# A minibinder against an Actinomycetota alpha/beta hydrolase

The target is an alpha/beta hydrolase from Actinomycetota, with this sequence: MRSLQSPTIVLVHGEFAESASWNGVIDLLAAAGQRTVAAANPLRGLAADAGAVGDLVRSIEGPIVLVGHGYGGAVITGVVADDVTGLVFVAGYAPDAGESCFTLAQQFPGSTLGEHLDAVLRADETTDLSLVQAHFHAEFAADLPEREVTRLATTQRPITREALLEPAGPRPLWKAVPSRFLIAGNDRLLPATAQRFMAERACARRVLERPTASHAAPVSEPVATAELILEAARHG

The starting binder has 71 residues: MTEEEIKKKIKEFEKMLEKEIKEGVKSLKKQYKILGLDDGFDEKEQLKEYQKVQAKRLEKYRKKLEELAKE

Predicted complex (target, then binder):
Amino acid sequence: MRSLQSPTIVLVHGEFAESASWNGVIDLLAAAGQRTVAAANPLRGLAADAGAVGDLVRSIEGPIVLVGHGYGGAVITGVVADDVTGLVFVAGYAPDAGESCFTLAQQFPGSTLGEHLDAVLRADETTDLSLVQAHFHAEFAADLPEREVTRLATTQRPITREALLEPAGPRPLWKAVPSRFLIAGNDRLLPATAQRFMAERACARRVLERPTASHAAPVSEPVATAELILEAARHG
Amino acid sequence: MTEEEIKKKIKEFEKMLEKEIKEGVKSLKKQYKILGLDDGFDEKEQLKEYQKVQAKRLEKYRKKLEELAKE
């Protein structure tokens, strides 16, 4: 039987970001009394990252709500765990089996995901991708003031080319667990059309659209984001 | 909303969708090259795929406007 105790919220950042992108959301969840953990997403490979987040999730007692931003949505989709009671996608990928983040971003025209990247070949032959800092404001965070964008661009974490191209595994969690979607209406990396498609396919319990939000919705829309998370905590 | 206003909005949306197709194919070709995938890019096939996607969006938009006009 599922426990009636309050769930723990696990926040999973995406590509070109890190856990401080959740700071506004974390403040609101703390004020609401919600236990919250921000996962350090490795951004190395989709299956491996889902494994790492799954390890964290299985170490936490009680019910879990998983929250994924961008690529972090693809990661939470691949988590294997019994205690996940809700999913929240924030400008996030929700792949079906065999789909990659790159193919989902490009399913509809308008994505600039691969246009403004710096690439660094690593010793292990993987390729680190970062968003070129001069383009970060326009492509990632257009709805934020310049001061905040400089910090985000400077502290972004690279994602591997391999992670963006890796097909999702066979059992997407959103087929078994209720989901909610925050749609970032002005997202240049993951088009809003793609976000709406994934929300519809997942039969989302709620779709909340922020028409002017960029890909940086966790930073620019913390109240709307926290609203969806708290709903998932109460109702799955 | 009048029938003429509906036709104008549909035409404007269609023009926007066609511009998105052209820009999207050019952008995706560039992205394939940057990611080292350009051997797998079929420009003609991608154009057809975006035309299919945008045709569905246009039809959905048309139906939405026609429903609003009945209110």
């Amino acid at each position: 039987m599922r426990s009636l105790q309050s769930p723990t919220i696990v926040l999973v950042h995406g590509e070109f970001a890190e856990s401080a992108s959740w700071n506004g959301v974390i403040d609101l969840l703390a004020a609401a009394g919600q236990r919250t953990v921000a996962a350090a997403n490795p951004l190395r490979g989709l299956a491996a990252d889902a494994g790492a987040v799954g390890d964290l999730v299985r170490s936490i007692e009680g019910p879990i709500v998983l929250v994924g931003h961008g690529y972090g949505g693809a990661v939470i989709t691949g988590v294997v765990a019994d205690d996940v009671t809700g999913l929240v996608f924030v400008a996030g990928y929700a792949p079906d089996a065999g789909e990659s983040c790159f193919t989902l971003a490009q399913q509809f025209p308008g994505s600039t995901l691969g246009e403004h990247l710096d690439a660094v070949l690593r010793a292990d032959e993987t390729t680190d991708l970062s968003l070129v800092q001069a383009h970060f404001h326009a492509e990632f965070a257009a709805d934020l003031p310049e001061r905040e964008v400089t910090r985000l661009a400077t502290t972004q974490r690279p994602i591997t080319r391999e992670a963006l191209l890796e097909p999702a595994g066979p059992r997407p969690l959103w087929k078994a667990v209720p989901s909610r979607f925050l749609i970032a209406g002005n997202d240049r990396l993951l088009p809003a059309t793609a976000q709406r498609f994934m929300a519809e396919r997942a039969c989302a319990r709620r779709v909340l659209e922020r028409p002017t939000a960029s890909h940086a919705a966790p930073v620019s829309e913390p109240v709307a984001t926290a609203e969806l998370i708290l709903e998932a905590a109460r109702h799955g | 909303m009048t029938e003429e206003e509906i036709k104008k909005k549909i035409k404007e949306f269609e023009k926007m969708l066609e511009k998105e197709i052209k820009e999207g194919v050019k952008s995706l070709k560039k992205q394939y090259k940057i990611l080292g995938l350009d051997d797998g890019f079929d420009e003609k096939e991608q154009l057809k795929e975006y035309q299919k996607v945008q045709a569905k969006r246009l039809e959905k938009y048309r139906k939405k406007l026609e429903e609003l006009a009945k209110e």

The target site runs from Phe102 and Gln106, through a loop spanning Phe108 to Thr112, to Leu113, Gly114 and Glu115, with Arg161, Leu165 and Thr193 nearby. The binder meets it with two helices and their connecting loop.

All structures and binding outcomes here are computed, not measured. Each candidate is made by editing the template, the best binder so far, and is compared with it.

## The two helices and their connecting loop

Problem: Categorise Gln31 to Val with Tyr50 to Met: affinity-enhancing, affinity-reducing or affinity-neutral?

Solution: Strongly affinity-reducing, by prediction, and no reliable complex emerges. In the template, Gln31 hydrogen-bonds to target Gln106 and the backbone of Ser111 and Gly114, while Tyr50 bonds to the target's Gln106 backbone and rests against Phe108 and Pro109. Neither replacement suits those bonds, but the two effects cannot be separated.

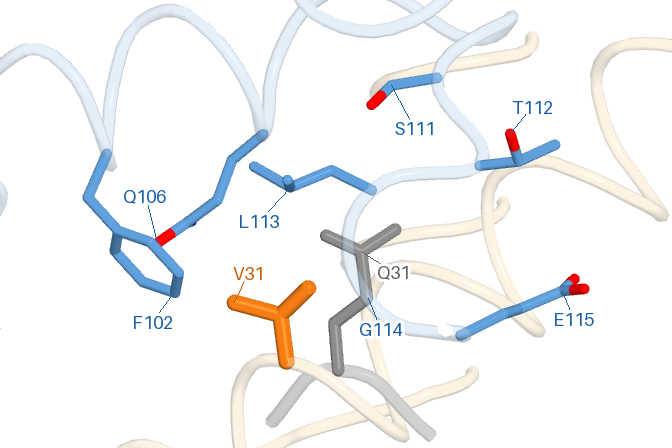
Gln31 to Val near target Phe102, Gln106 and Gly114, with the old side chain gray, the new one orange and target residues blue. In every panel, a dashed line is a polar contact in that particular model; the text goes by what most predictions agree on, which may be fewer bonds.

Problem: Is the candidate with Glu20 to Asp, Lys30 to Leu, Leu37 to Pro and Gln46 to Glu worse at binding than the template?

Solution: Yes, it is predicted to be far worse, and its placement is uncertain. Aspartate may fall short of target Pro109, which Glu20 touches. Proline could distort the loop where Leu37 meets target Leu165.

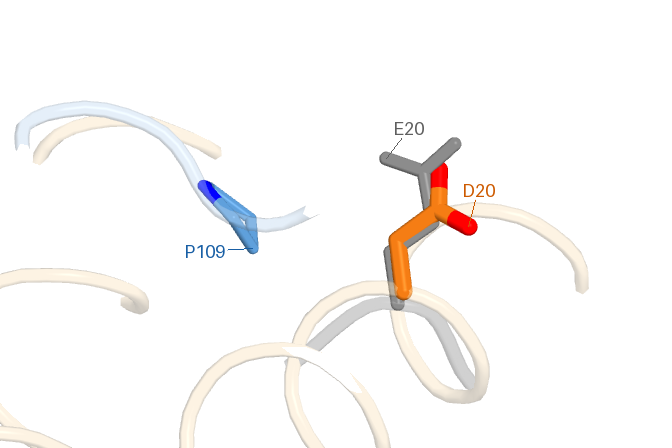
Glu20 to Asp, overlaid on the template's pose, beside target Pro109.

Problem: Identify the impact of Glu20 to Trp and Leu35 to Tyr on binding strength.

Solution: Predicted strength falls sharply, with no dependable binding arrangement. Leu35 lies against target Phe102, and its backbone hydrogen-bonds to target Arg161. A rigid ring might crowd that spot, as might tryptophan beside target Pro109.

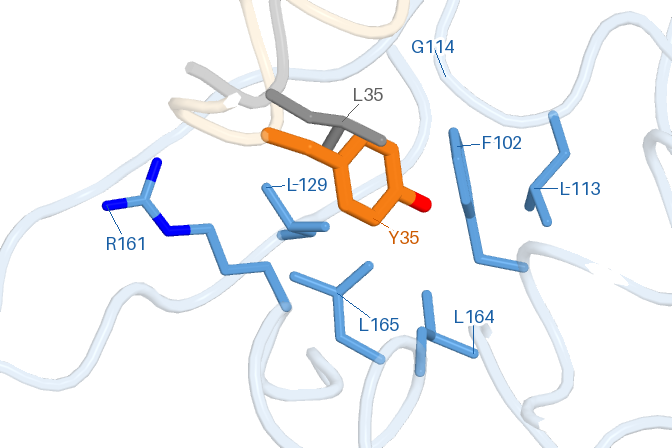
Leu35 to Tyr among target Phe102, Leu129, Arg161 and Leu165.

Problem: How would you categorise Lys30 to Tyr with Tyr50 to Ile?

Solution: As strongly affinity-reducing in the model, which cannot place the binder reliably. Lys30 only grazes target Glu115, so suspicion falls on losing Tyr50's ring and hydroxyl at the target loop, though a new tyrosine at 30 could also interfere.

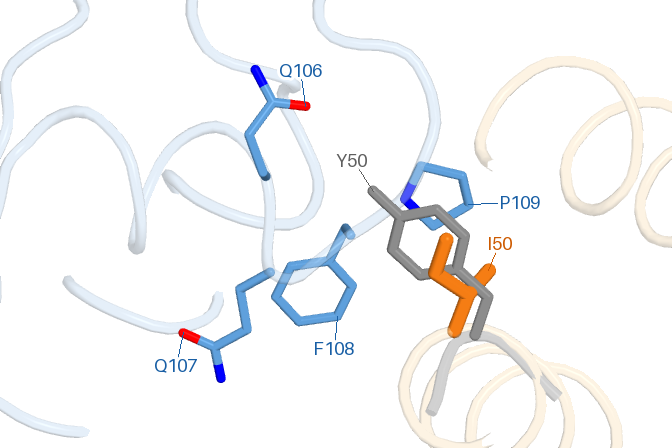
Tyr50 to Ile, overlaid on the template's pose, near target Gln106, Phe108 and Pro109.

Problem: Does Ser27 to His with Gln46 to Leu bind worse than the template?

Solution: Yes, far worse by prediction, with no trustworthy complex. Ser27 hydrogen-bonds to target Glu115, and histidine may need more room than is available. Gln46 only brushes target Gln106, but its edit cannot be excused.

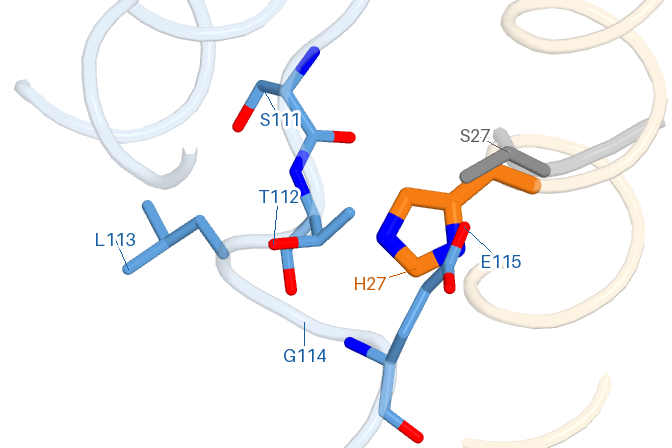
Ser27 to His, overlaid on the template's pose, beside target Ser111 through Glu115.

Problem: What happens to binding strength with Ile34 to Lys, Leu35 to Thr, Leu37 to Trp and Val53 to Met?

Solution: Computed strength drops steeply, and the binding position is unresolved. The original hydrophobic side chains touch target Glu115, Phe102, Leu165 and Phe108, respectively. Making two polar and enlarging the others plausibly spoils the fit.

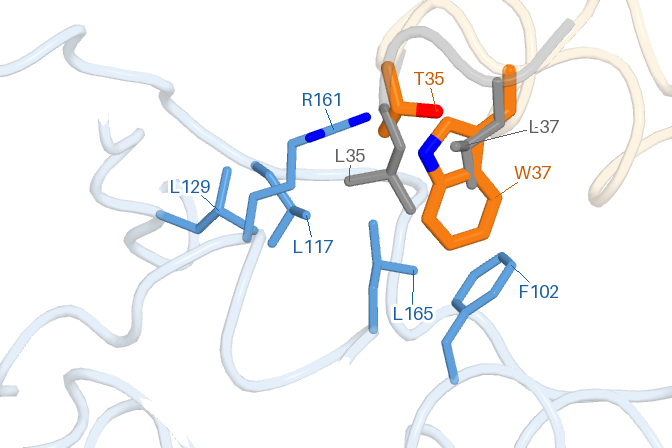
Leu37 to Trp and Leu35 to Thr, overlaid on the template's pose, near target Phe102, Arg161 and Leu165.

Problem: Categorise Leu17 to Ala, Gln31 to Met, Phe41 to Lys and Arg57 to Asn.

Solution: Strongly affinity-reducing in the prediction, without a credible complex. Gln31's hydrogen bonds go, and position 57, next to target Thr193, is shortened. Leu17 and Phe41 make no lasting target contact, but replacing such hydrophobic residues could loosen the binder's own fold.

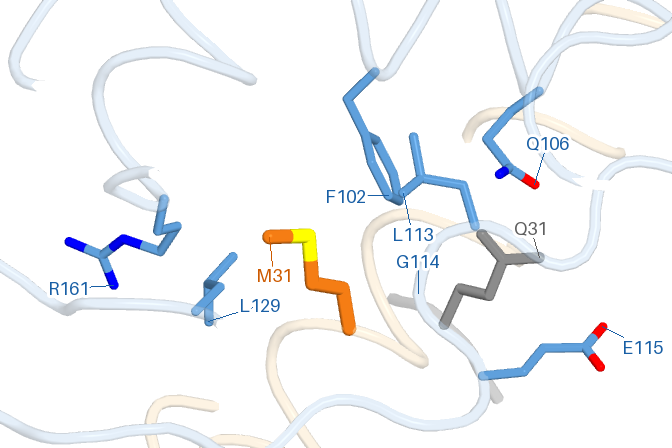
Gln31 to Met near target Phe102, Gln106, Leu113 and Gly114.

Problem: Is the candidate with Ile34 to Asn, Gln46 to Tyr, Tyr50 to Val and Gln54 to Phe a worse binder?

Solution: Yes, it is expected to be much worse, and its orientation is uncertain. Tyr50 and Gln54 both lie against target Pro109. Phenylalanine at 54 supplies a new ring, but apparently cannot make up for the other changes, which include losing Tyr50's hydrogen bond.

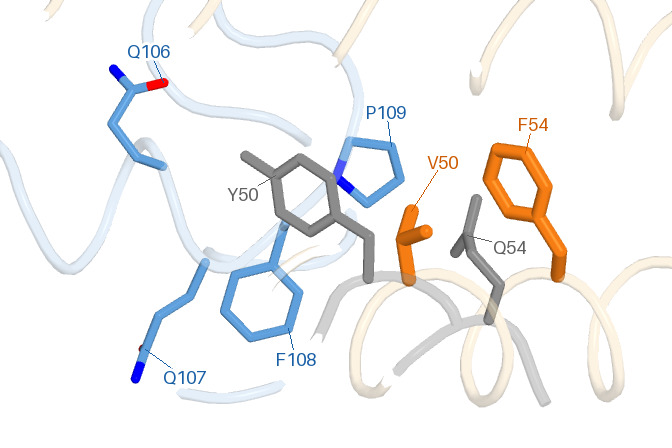
Tyr50 to Val and Gln54 to Phe beside target Gln106 through Pro109.

Problem: Identify the impact of Ser27 to Val, Leu35 to Val, Val53 to Leu and Arg57 to Ala.

Solution: Modelled binding weakens greatly, and no convincing complex forms. Valine lacks the hydroxyl that Ser27 offers target Glu115, and alanine may not reach target Thr193. Valine is also a modest helix former, so two could strain the first helix.

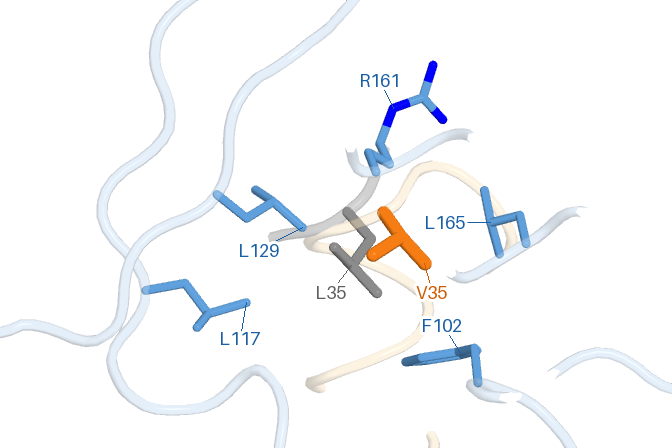
Leu35 to Val near target Phe102, Leu117, Arg161 and Leu165.

## The surface around target Phe102 and Gly114

Problem: Are Glu20 to Tyr, Gln31 to Met, Leu35 to Val and Arg57 to Leu together affinity-enhancing, affinity-reducing or affinity-neutral?

Solution: Affinity-reducing, by prediction. Met31 trades glutamine's hydrogen bonds for contact with target Leu113 and Leu117. Tyr20 adds a backbone bond to target Gly110, Val35 reaches target Leu165, and Leu57 reaches target Phe108. However, Ser27 and Ile34 lose their contacts with target Glu115, and Leu37 leaves target Leu165. This exchange does not clearly explain the decline.

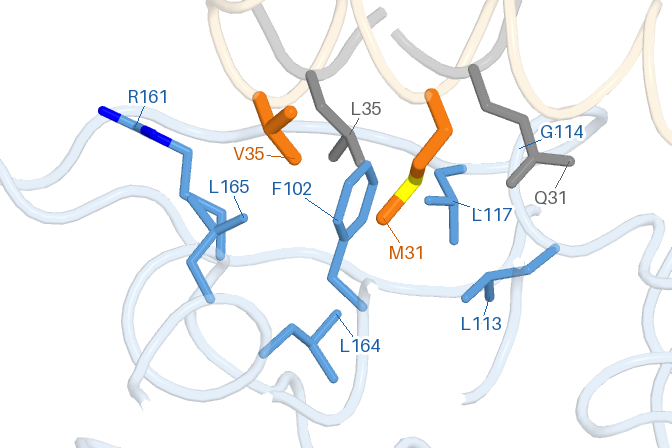
Gln31 to Met and Leu35 to Val near target Phe102, Leu113, Leu117 and Leu165.

Problem: Do Tyr32 to Trp, Leu35 to Met, Arg57 to Tyr and Lys60 to Gln make binding worse?

Solution: Yes, far worse in the model. Trp32 keeps target Phe102, Tyr57 keeps target Thr193, and Gln60 loses a faint contact with target Glu200. Met35 spreads to target Leu129, Leu164 and Leu165, but loses the backbone bond to Arg161, which binder Ile34 picks up. Leu37 leaves target Leu165. The contacts alone do not explain so large a fall.

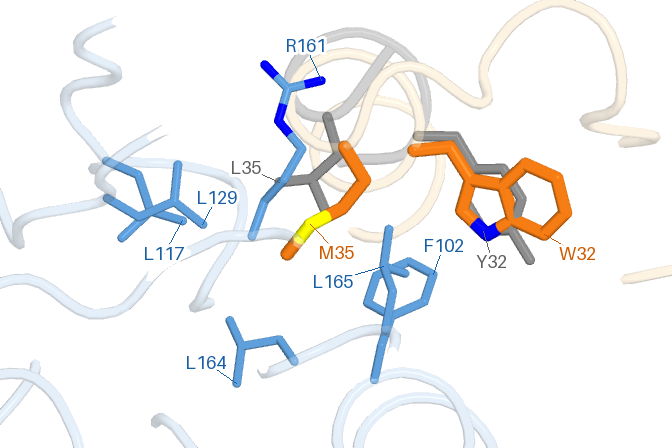
Leu35 to Met and Tyr32 to Trp near target Phe102, Leu129, Arg161 and Leu165.

Problem: What is the impact of Glu20 to Met, Leu28 to Val, Tyr50 to Gln and Arg57 to Phe?

Solution: Predicted strength decreases greatly, with no secure placement. Valine shortens the side chain that touches target Phe102 and Gln106. Gln50 can hydrogen-bond but has no ring to lay against target Phe108 and Pro109, suggesting that polarity alone may not replace tyrosine.

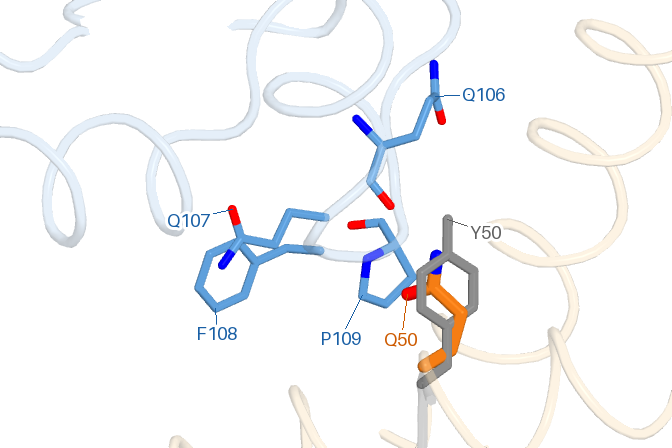
Tyr50 to Gln, overlaid on the template's pose, beside target Gln106, Phe108 and Pro109.

Problem: Categorise Leu28 to Gln, Gln31 to Glu, Arg57 to Glu and Lys60 to Gln.

Solution: Affinity-reducing, as computed. Gln28 loses target Phe102, while Glu31 still touches target Phe102 and Gly114 but loses glutamine's hydrogen bonds. A carboxylate cannot donate such bonds and is probably costly to bury here. Glu57 gains a bond to target Thr193, and Lys26 a salt bridge with target Glu115, apparently without compensating.

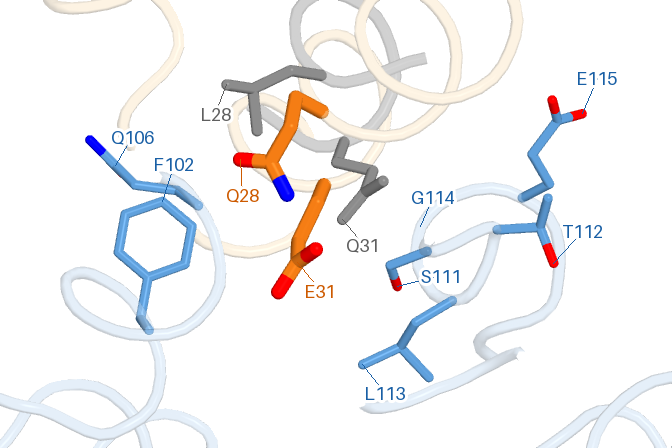
Gln31 to Glu and Leu28 to Gln near target Phe102, Gln106 and Gly114.

Problem: Is the candidate with Gln31 to Met and Glu49 to Ile worse at binding than the template?

Solution: No, it is predicted to be better, and becomes the template. Met31 gives up hydrogen bonds to nestle against target Phe102, Leu113, Gly114 and Leu117, a surface that plausibly suits a flexible, nonpolar chain. Ile49 skims target Gln106 and Gln107, where Glu49 had no lasting contact. The binder shifts, moving Ser27 from its bond with target Glu115 to contact with Thr112.

Neither edit is tested alone. Met31 also appears in two losing candidates, so any benefit seems to depend on its companions.

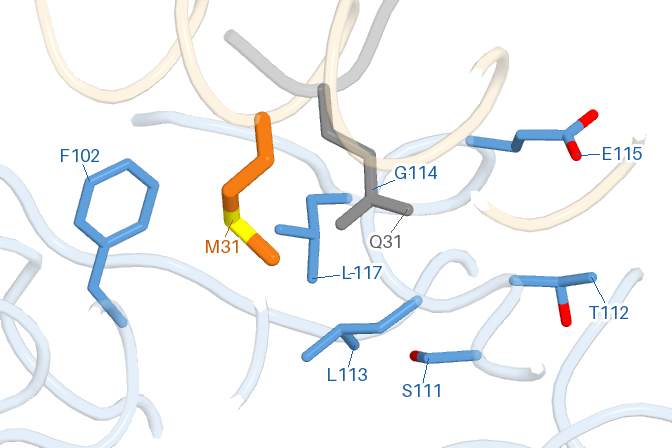
Gln31 to Met among target Phe102, Leu113, Gly114 and Leu117.

## The first helix along target Pro109 to Glu115

Problem: Identify the impact of Glu23 to Ile, Tyr32 to Leu, Leu37 to Met and Arg57 to Asn on the new template.

Solution: Predicted strength decreases. Ile23 only grazes target Thr112, which Glu23 rests against. Leu32 keeps target Phe102 but loses tyrosine's hydrogen bond to target Gln106, and Met37 moves from target Phe102 to Leu165. Asn57 removes a positive charge near target Arg196, but any relief seems outweighed.

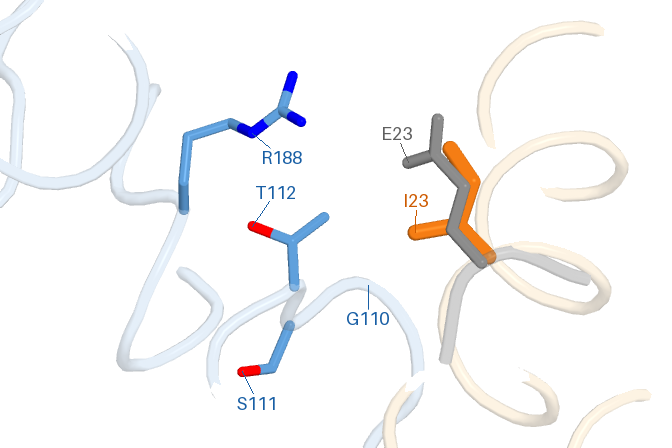
Glu23 to Ile near target Gly110, Ser111 and Thr112.

Problem: How would you categorise Ile21 to Thr, Gly24 to Ser, Lys30 to Ala and Lys60 to Arg?

Solution: As affinity-enhancing in the model, and all four edits carry forward. Where Gly24 only skims the target loop, Ser24 touches Pro109 and hydrogen-bonds to the Gly110 backbone. Ala30 keeps target Glu115 and adds Gly114, perhaps because a small side chain fits closely there. Thr21 and Arg60 have no lasting target contact. Positions 24 and 30 are plausible contributors, though neither is isolated.

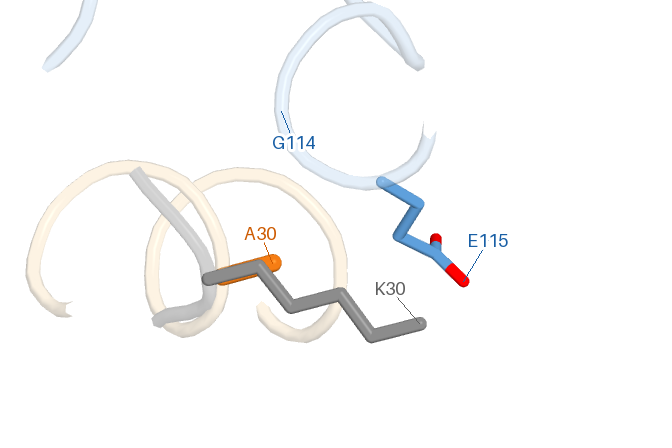
Lys30 to Ala beside target Gly114 and Glu115.

## The whole interface

This last candidate is the best overall, with a confidently modelled interface and better predicted binding than the start. It carries Thr21, Ser24, Ala30, Met31, Ile49 and Arg60.

Its sequence is: MTEEEIKKKIKEFEKMLEKETKESVKSLKAMYKILGLDDGFDEKEQLKIYQKVQAKRLERYRKKLEELAKE

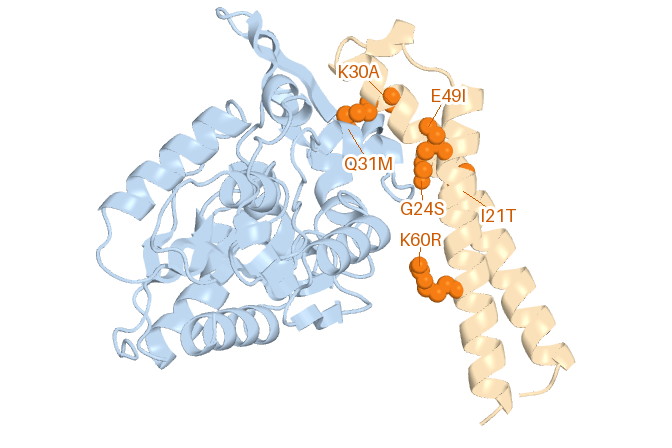
The final complex, with the target pale blue, the binder pale orange and side chains that differ from the start as orange spheres.

The predictions favor a largely hydrophobic patch on the binder around target Phe102. Binder Met31 covers it along with Leu113 and Leu117, supported by Tyr32, Leu35 and Leu37, while Ile34 reaches target Leu117, Ala119 and Leu129. Tyr32 also hydrogen-bonds to target Gln106, beside binder Leu28.

Along the target's exposed backbone from Gly110 to Gly114, they favor small side chains: serines at binder positions 24 and 27 for hydrogen bonds, and alanine at 30. Binder Lys26 pairs with target Glu115.

On the second helix, they favor Tyr50, which lies along target Gln106 to Pro109 and bonds to the Ala105 backbone. Binder Val53 and Gln54 also meet target Pro109, and Arg57 meets Thr193.

The predictions discourage replacing Tyr50 or Leu35, enlarging Ser27 and putting a charge at position 31. Every such candidate fares worse, though always with other edits present, so these are cautions rather than isolated effects.